# Minibinder design against a Mycobacterium arosiense antitermination regulator

The starting binder covered a stretch of β-strands on the antitermination regulator of Mycobacterium arosiense, a surface that mixes hydrophobic side chains with serines and exposed backbone. The binder was a 71-residue, three-helix protein. All structures and binding effects described here were computed, not measured in a laboratory.

Target sequence (possibly one domain of the protein): MASRESIGWFRYYFDDQRWEWSEELQRLHGYQPGTVTPTTELVVSHKHPDDRETVAATIEHITQTRGVFSSRHRIVDTAGAVHSVVVIAGQFVDDDGKVIGTHGFYIDLSVGDRTREEAITARLGAITQQRAAIEQVKGMLMVIYDVNEDVAFRVLKSLSQDANIKLRRLAEQIGADLRMAAVAAISDRSAFDHALLSAHLRVTGDP

Starting binder: SIEEIKRAIEQAVRNIAIVRRQLKKNPDDEELRDDLAFLKKILLSLIRKLEEATGSEGNGKYYKEYEKYLQ

A model of the two together, with the target as the first chain:
Amino acid sequence: MASRESIGWFRYYFDDQRWEWSEELQRLHGYQPGTVTPTTELVVSHKHPDDRETVAATIEHITQTRGVFSSRHRIVDTAGAVHSVVVIAGQFVDDDGKVIGTHGFYIDLSVGDRTREEAITARLGAITQQRAAIEQVKGMLMVIYDVNEDVAFRVLKSLSQDANIKLRRLAEQIGADLRMAAVAAISDRSAFDHALLSAHLRVTGDP
Amino acid sequence: SIEEIKRAIEQAVRNIAIVRRQLKKNPDDEELRDDLAFLKKILLSLIRKLEEATGSEGNGKYYKEYEKYLQ
């Protein structure tokens, strides 16, 4: 097994908004070392378009709250190739103990690391389970409030945004709450029982 | 390099400690639990990289050193 030696590191300095990239990190982005001066605009421009808003929010969060994070996201290098990376980062301090920025590491998960494959699979499994929770709640809302799927999703998304809670987390809690409420509220299930037990008679086409 | 892997491990351990303290204050925070689980998988991956880089695969030396952070 060829284990790549390179883990790329970075530093971000709050006061002058300056970035430092290790040689390995410069290569990961597609540059010859020493030919690039990273800026916030350059850093964001290399993020996969679907990930850019999340990355910007993460940078703001680190600056304002805890100074540590871990995340998975994607880099698009100068040749257009997509790399899945894991980022871990924490506070960077001066000699007096003052927090002056962020120091972190990019760990490339694209090739050659069986433990990375296992970590990606486990993380994807968790994400898939959380997305299943969203779909379950959308179905519940469709039935309870007599709305279509798009409306159900917009309601859930709005509640998530208003409460500043991740959509998947909120869906898990709403699903649990709705199941408990339904036990208390439904006294006559006969129409639901009929629909459930006779639906096979309305299925068309091959089995 | 070996030294960069070790520095990344140190960072992962620091982040785990911080997230654990946050969980102590908010034990039911699912985002913190997911973050902790993710950090543990990252640490495990880094331990494997260190074993490969130092030629110590299979003896479990570094796993034993860091296993308390994986619990």

Binder helix 1 ran across target I7, W9, F105 and V68, while helix 2 lay against target S70, V86, I88 and I107. Each design added replacements to the reference, meaning the best binder up to that point, and was compared with it. Replacements always refer to the binder.

## 1. E4L, I18D, E31W

With E4L and I18D in helix 1 and E31W in helix 2, the predicted effect was neutral, and the starting binder remained the reference. Binder E4 had rested on target W9, near the like-charged E24. Leucine removed that charge and also reached target I7 and F105. Binder D18 kept the contact with target V68, and W31 found target H61, but the added contacts brought no net gain.

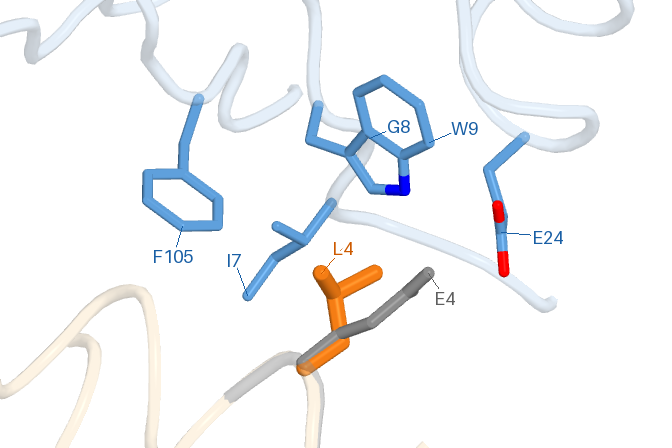
E4L near target I7, W9, E24 and F105, with the old binder laid onto the new pose (old side chain gray, new one orange, target residues blue). Dashes in these pictures mark polar contacts in a single prediction; the text counts only contacts that most of the models share.

## 2. N15Y, E30D, I42Y

Combining N15Y, E30D and I42Y was predicted to diminish binding greatly, and no reliable complex was obtained. Binder N15 had hydrogen-bonded to the backbone of target F69 and A89, I42 had sat against target V86 and I88, and E30 had no lasting contact. Tyrosine may have been too bulky for either interface site.

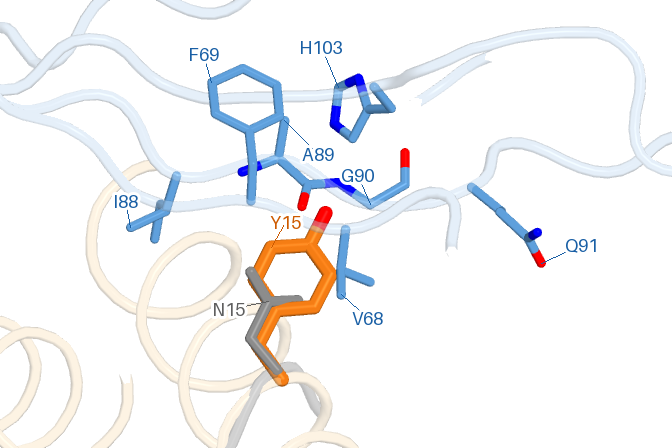
N15Y laid onto the earlier design's pose, near target V68, F69, I88 and A89.

## 3. D35E, Y63F, K64D

D35E in helix 2, with Y63F and K64D in helix 3, was predicted to boost binding, and this design became the reference. Binder D35 had only grazed target S70, whereas the longer glutamate hydrogen-bonded to it. Positions 63 and 64, previously without stable contacts, engaged the target's helices: F63 lay on R123 and I127, and D64 formed a salt bridge with R168. Binder E67 also met that arginine. Any of these could have contributed.

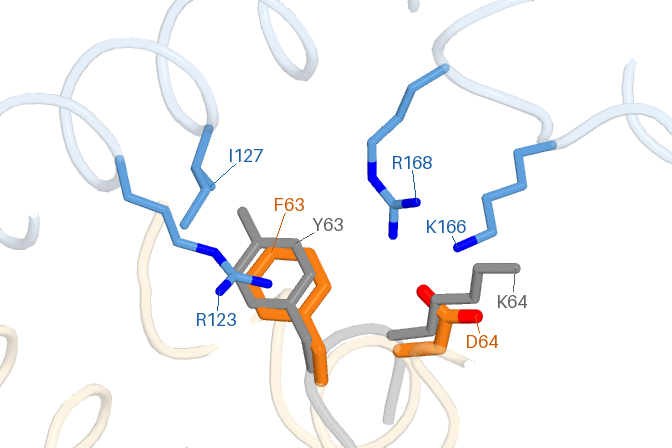
Y63F and K64D near target R123, I127, K166 and R168, with the old binder laid onto the new pose.

## 4. A8M, Q11L, L46I

The replacements A8M, Q11L and L46I had a strongly negative predicted effect. Binder M8 spread beyond target F105 to I7 and W9, and L11 traded target I88 for G90 and H103. However, binder I46 lost the hold on target I107, and N15 lost its bonds to the backbone of target F69 and A89. The extra hydrophobic bulk may have displaced helix 1 from its polar anchor.

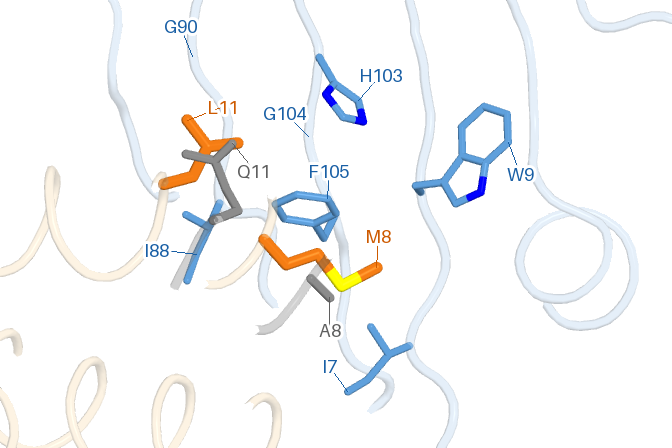
Q11L and A8M among target I7, W9, I88, H103 and F105.

## 5. I5V, Q71A

Shortening two side chains, through I5V in helix 1 and Q71A at the C-terminus, left predicted binding about the same, so the reference stayed. Binder V5 still touched target I7. A71 remained against target R131 but gave up the glutamine's hydrogen bond to it and the contact with I127. The bridge from binder D64 to target R168 also disappeared, suggesting that these interactions were individually dispensable.

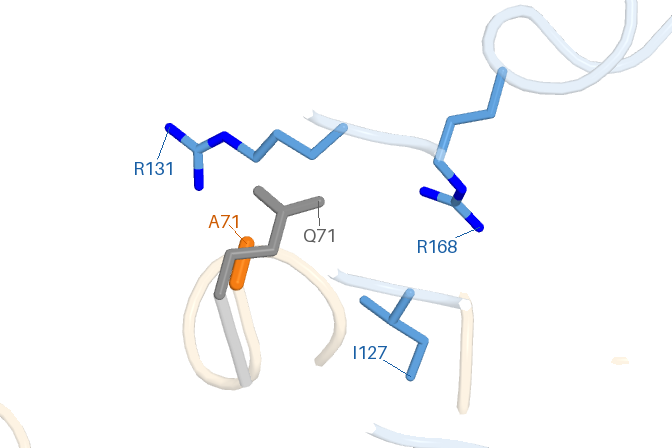
Q71A beside target I127, R131 and R168.

## 6. F38Q, L39Y

For the helix 2 pair F38Q and L39Y, the predicted effect was sharply negative. Binder F38 had covered target S70, S71, R72 and V86, a patch that glutamine hardly reached. Y39 pressed on target F69, S70 and I88, where leucine had made little contact, and the hydrogen bonds from binder N15 to target F69 and from binder E35 to target S70 vanished. Lost hydrophobic cover and crowding were both plausible causes.

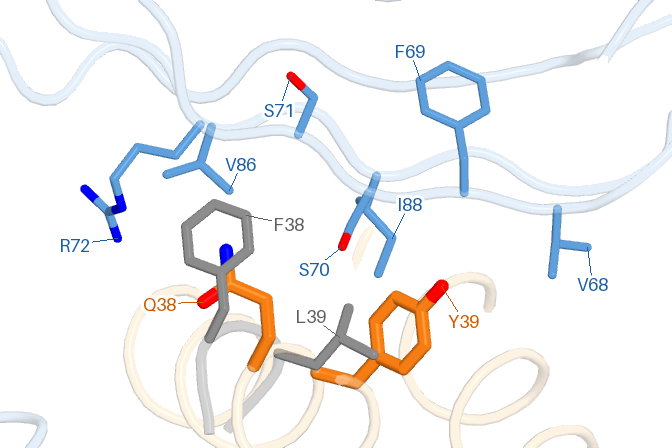
F38Q and L39Y with target F69, S70, S71, R72, V86 and I88.

## 7. L46Y, K49N

L46Y and K49N, further along helix 2, were predicted to diminish binding severely, and the binder could not be placed with confidence. Binder L46 had rested on target I107, and K49 had formed a salt bridge with target E5. Asparagine cannot supply that charge, and tyrosine may not have fitted the leucine's space.

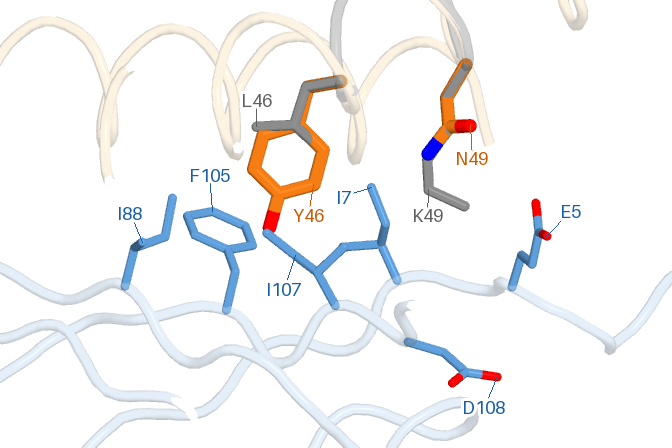
K49N and L46Y laid onto the earlier design's pose, near target E5, I7 and I107.

## 8. L44D, F63M

With L44D and F63M, the predicted effect was negative. Binder L44 had lain against target I120, R123 and L124, and F63 against target R123 and I127. Neither new side chain kept a stable contact, and binder D64 and E67 let go of target R168. Aspartate is short and charged, so it probably suited this largely hydrophobic helix face poorly.

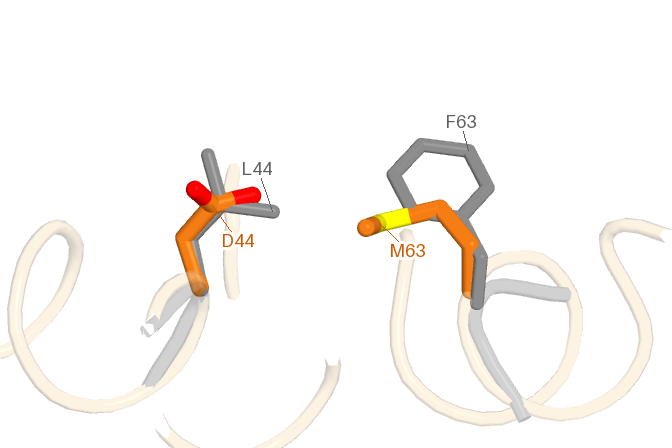
L44D and F63M with the old binder laid onto the new pose and no target residue close enough to be drawn.

## 9. L39F, E67D

Introducing L39F and E67D was predicted to diminish binding. Like the tyrosine in design 6, binder F39 settled against target F69, S70 and I88, and the same hydrogen bonds from binder N15 and E35 were lost. The repetition suggested that a ring here disturbs its polar neighbors. Binder D67, shorter than glutamate, also lost the salt bridge to target R168, as did D64.

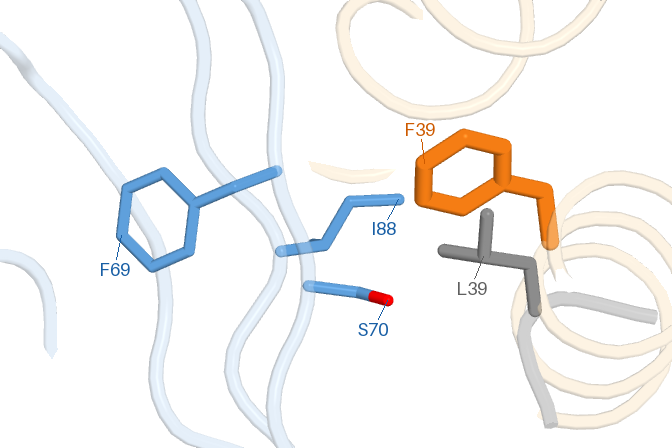
L39F against target F69, S70 and I88.

## 10. A8L, N15L

A8L and N15L in helix 1 produced a large negative predicted effect, with no dependable binding pose. Leucine is close to asparagine in size but cannot reproduce the side-chain hydrogen bonds of binder N15 to the backbone of target F69 and A89. Binder A8 had sat against target F105, where a larger residue may also have lacked room.

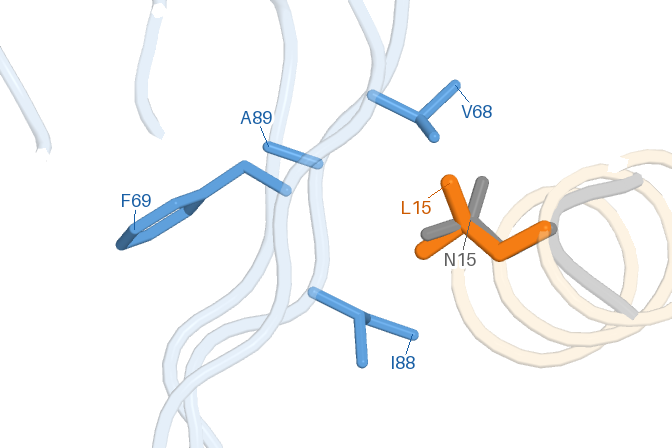
N15L laid onto the earlier design's pose, near target V68, F69, I88 and A89.

## 11. F38H, Q71W

The design carrying F38H and Q71W was predicted to diminish binding. Binder H38 retained target R72 and V86 but lost S70 and S71. W71 stayed with target R131 and reached I134 and F153 in place of I127, while binder E67 slipped off target R168. As in design 6, a more polar residue at position 38 may have been costly.

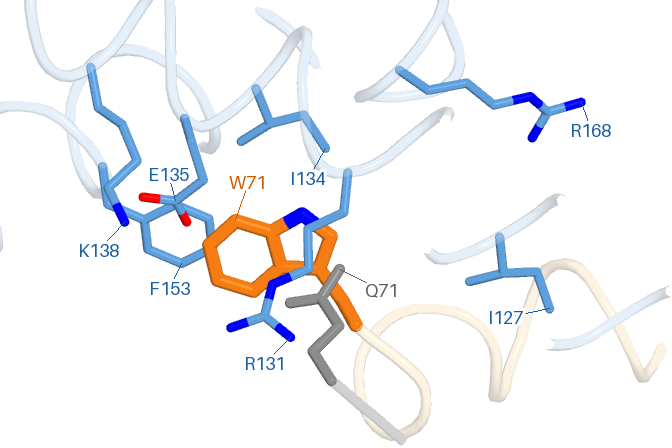
Q71W among target I127, R131, I134 and F153.

## 12. E4L, N59S

When E4L was paired with the loop replacement N59S, the predicted effect was positive, giving a new reference. Binder L4 exchanged the glutamate's contact with target W9 for I7, E24 and F105, and binder K41 gained target L124. S59 had no stable partner, where asparagine had brushed target K166. The leucine's hydrophobic fit was a plausible explanation, although E4L was never tested alone and had been part of the neutral design 1.

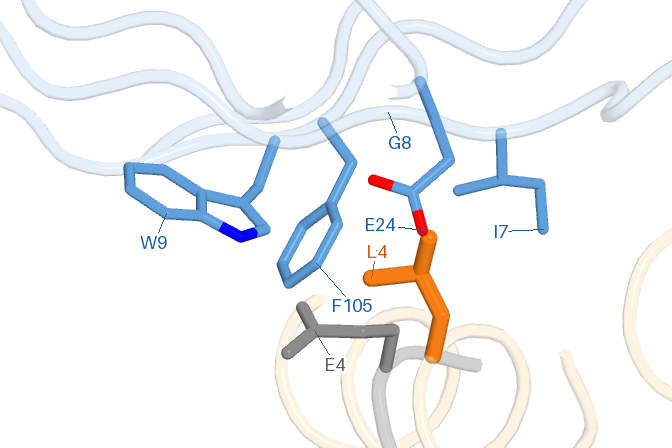
E4L with target I7, W9, E24 and F105.

## 13. L4F, V19F, F63Y

Three aromatic replacements, L4F, V19F and F63Y, were predicted to diminish binding substantially. Binder F4 touched only target W9, giving up I7, E24 and F105, while F19 skimmed target V68 as valine had. Y63 kept its contacts and added a hydrogen bond to target R123, but binder E35 lost its bond to the backbone of target S70. Poorer fit at position 4 may explain part of the decline.

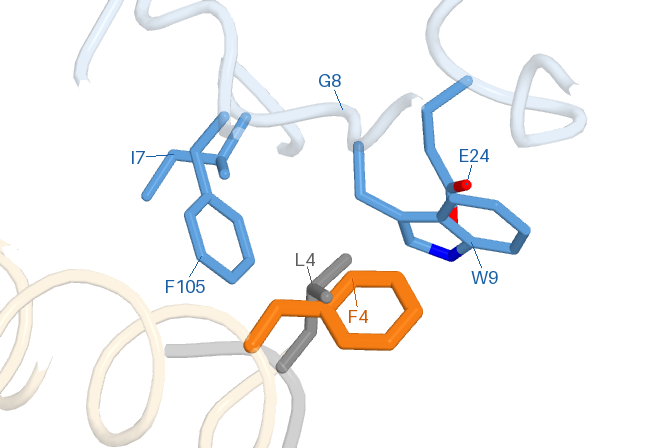
L4F beside target I7, W9, E24 and F105.

## 14. L4R, E35P

For L4R with E35P, the predicted effect was heavily negative, and the pose was left uncertain. Arginine put a charge where binder L4 had met target I7 and F105, albeit close to the acidic E24. Proline removed the hydrogen bonding from binder E35 to target S70 and may have distorted helix 2.

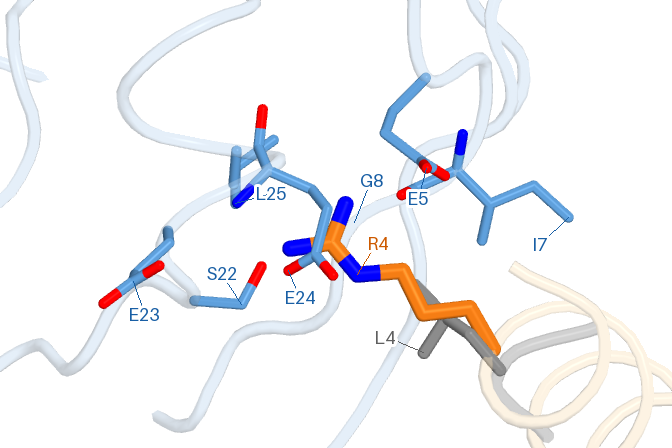
L4R laid onto the earlier design's pose, near target E5, I7 and E24.

## 15. E35K, L39Q

E35K and L39Q together had a neutral predicted effect and were not carried forward. Binder K35 abandoned target S70 and only brushed V68, but Q39 formed its own hydrogen bond to that serine. Binder K49 also gained target I107. One polar partner for the serine may have stood in for another.

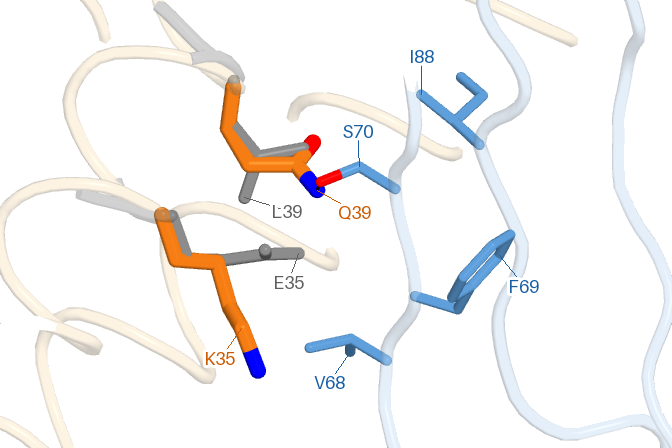
L39Q and E35K near target V68, F69, S70 and I88.

## 16. L46P, Q71L

The pair L46P and Q71L was predicted to diminish binding by a wide margin. Binder P46 kept target I107 and added I88, but proline lacks the backbone NH that a helix needs. Consistent with a disturbed helix 2, binder F38 lost target V86, and E35 lost the backbone of target S70. Binder L71 lost the hydrogen bond to target R131, a loss that design 5 had tolerated.

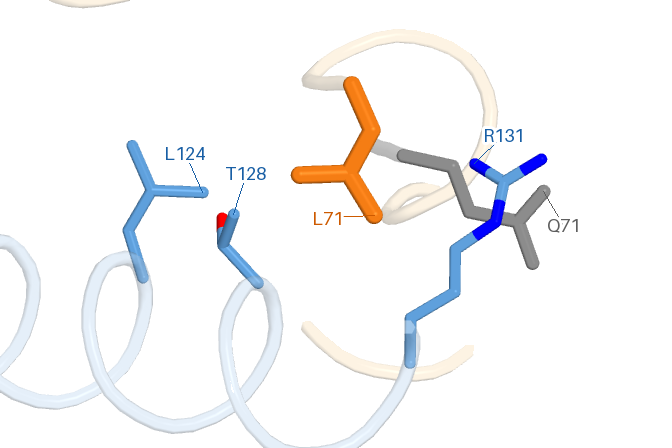
Q71L near target L124, T128 and R131.

## 17. F38L, I42T

F38L and I42T, both in helix 2, were predicted to boost binding, and the design took over as the reference. Binder L38 kept target S71, R72 and V86, while T42 only grazed target V86 and I107, making less contact than isoleucine had. Elsewhere, binder N15 gained a hydrogen bond to target S70, and binder Q22 and E35 engaged target R66, the latter through a salt bridge. Smaller side chains may have let these polar groups settle closer.

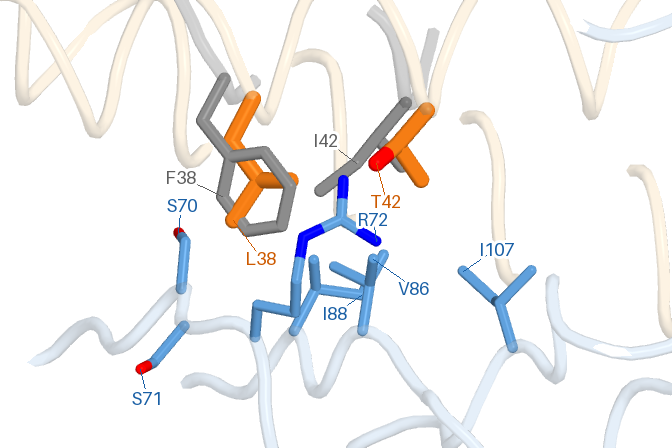
F38L and I42T facing target S70, S71, R72, V86, I88 and I107.

## 18. L44W, E52Q, Q71E

With L44W, E52Q and Q71E, predicted binding was essentially unchanged, and the reference was retained. Binder W44 covered the same target residues as leucine, I120, R123 and L124, but binder F63 lost target R123 and I127, possibly displaced by the larger ring. Binder position 52 stayed off the interface, and E71 lay against target R131 as glutamine had.

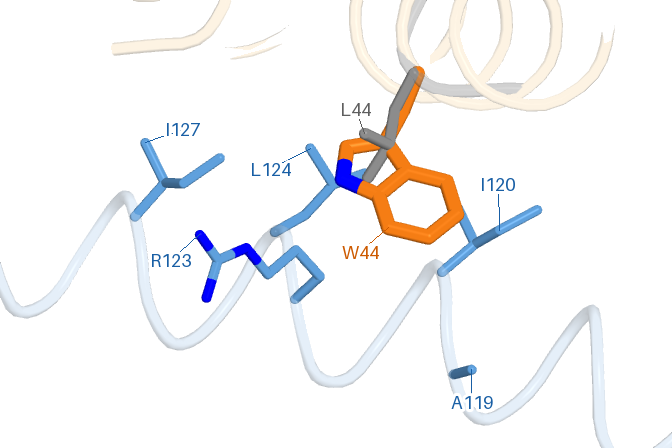
L44W against target I120, R123, L124 and I127.

## The resulting binder

Design 17 was the best overall, carrying E4L, D35E, F38L, I42T, N59S, Y63F and K64D. It was predicted to bind far better than the starting binder, and its interface was modelled with confidence.

Final sequence: SIELIKRAIEQAVRNIAIVRRQLKKNPDDEELRDELALLKKTLLSLIRKLEEATGSEGSGKYFDEYEKYLQ

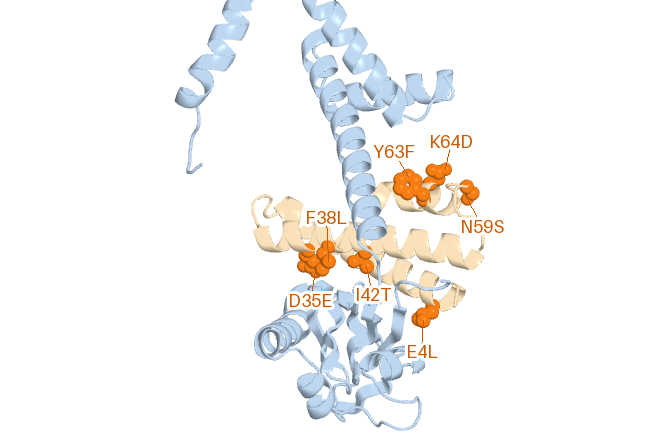
The whole final complex, with the target pale blue, the binder pale orange and side chains that differ from the start as orange spheres.

## What the predictions favor

Because replacements always came in groups, preferences at single positions are inferences.

On the target's strands, the predictions favored moderately sized hydrophobic side chains: binder L4 against target I7, W9 and F105, L38 over target R72 and V86, and L46 on target I7 and I107. Small residues suited binder positions 8 and 42. Polar groups belonged alongside them, with binder Q11 bonding to target H103, N15 to the backbone of target F69 and A89, and E35 to target S70 and R66. Glutamine at binder position 39 appeared to be an alternative partner for target S70.

On the target's helices, the predictions favored hydrophobic residues at binder positions 44 and 63, covering target I120, R123, L124 and I127, and acidic residues at 64 and 67, facing target K166 and R168. Binder position 71 tolerated alanine or glutamate.

The changes to avoid were those that accompanied weaker predicted binding: replacing binder N15 or L46, enlarging A8, putting phenylalanine or arginine at 4, rings at 39 or 42, polar residues at 38, aspartate at 44, or proline in helix 2. Added bulk was seldom favored when it cost the hydrogen bonds around target F69 and S70.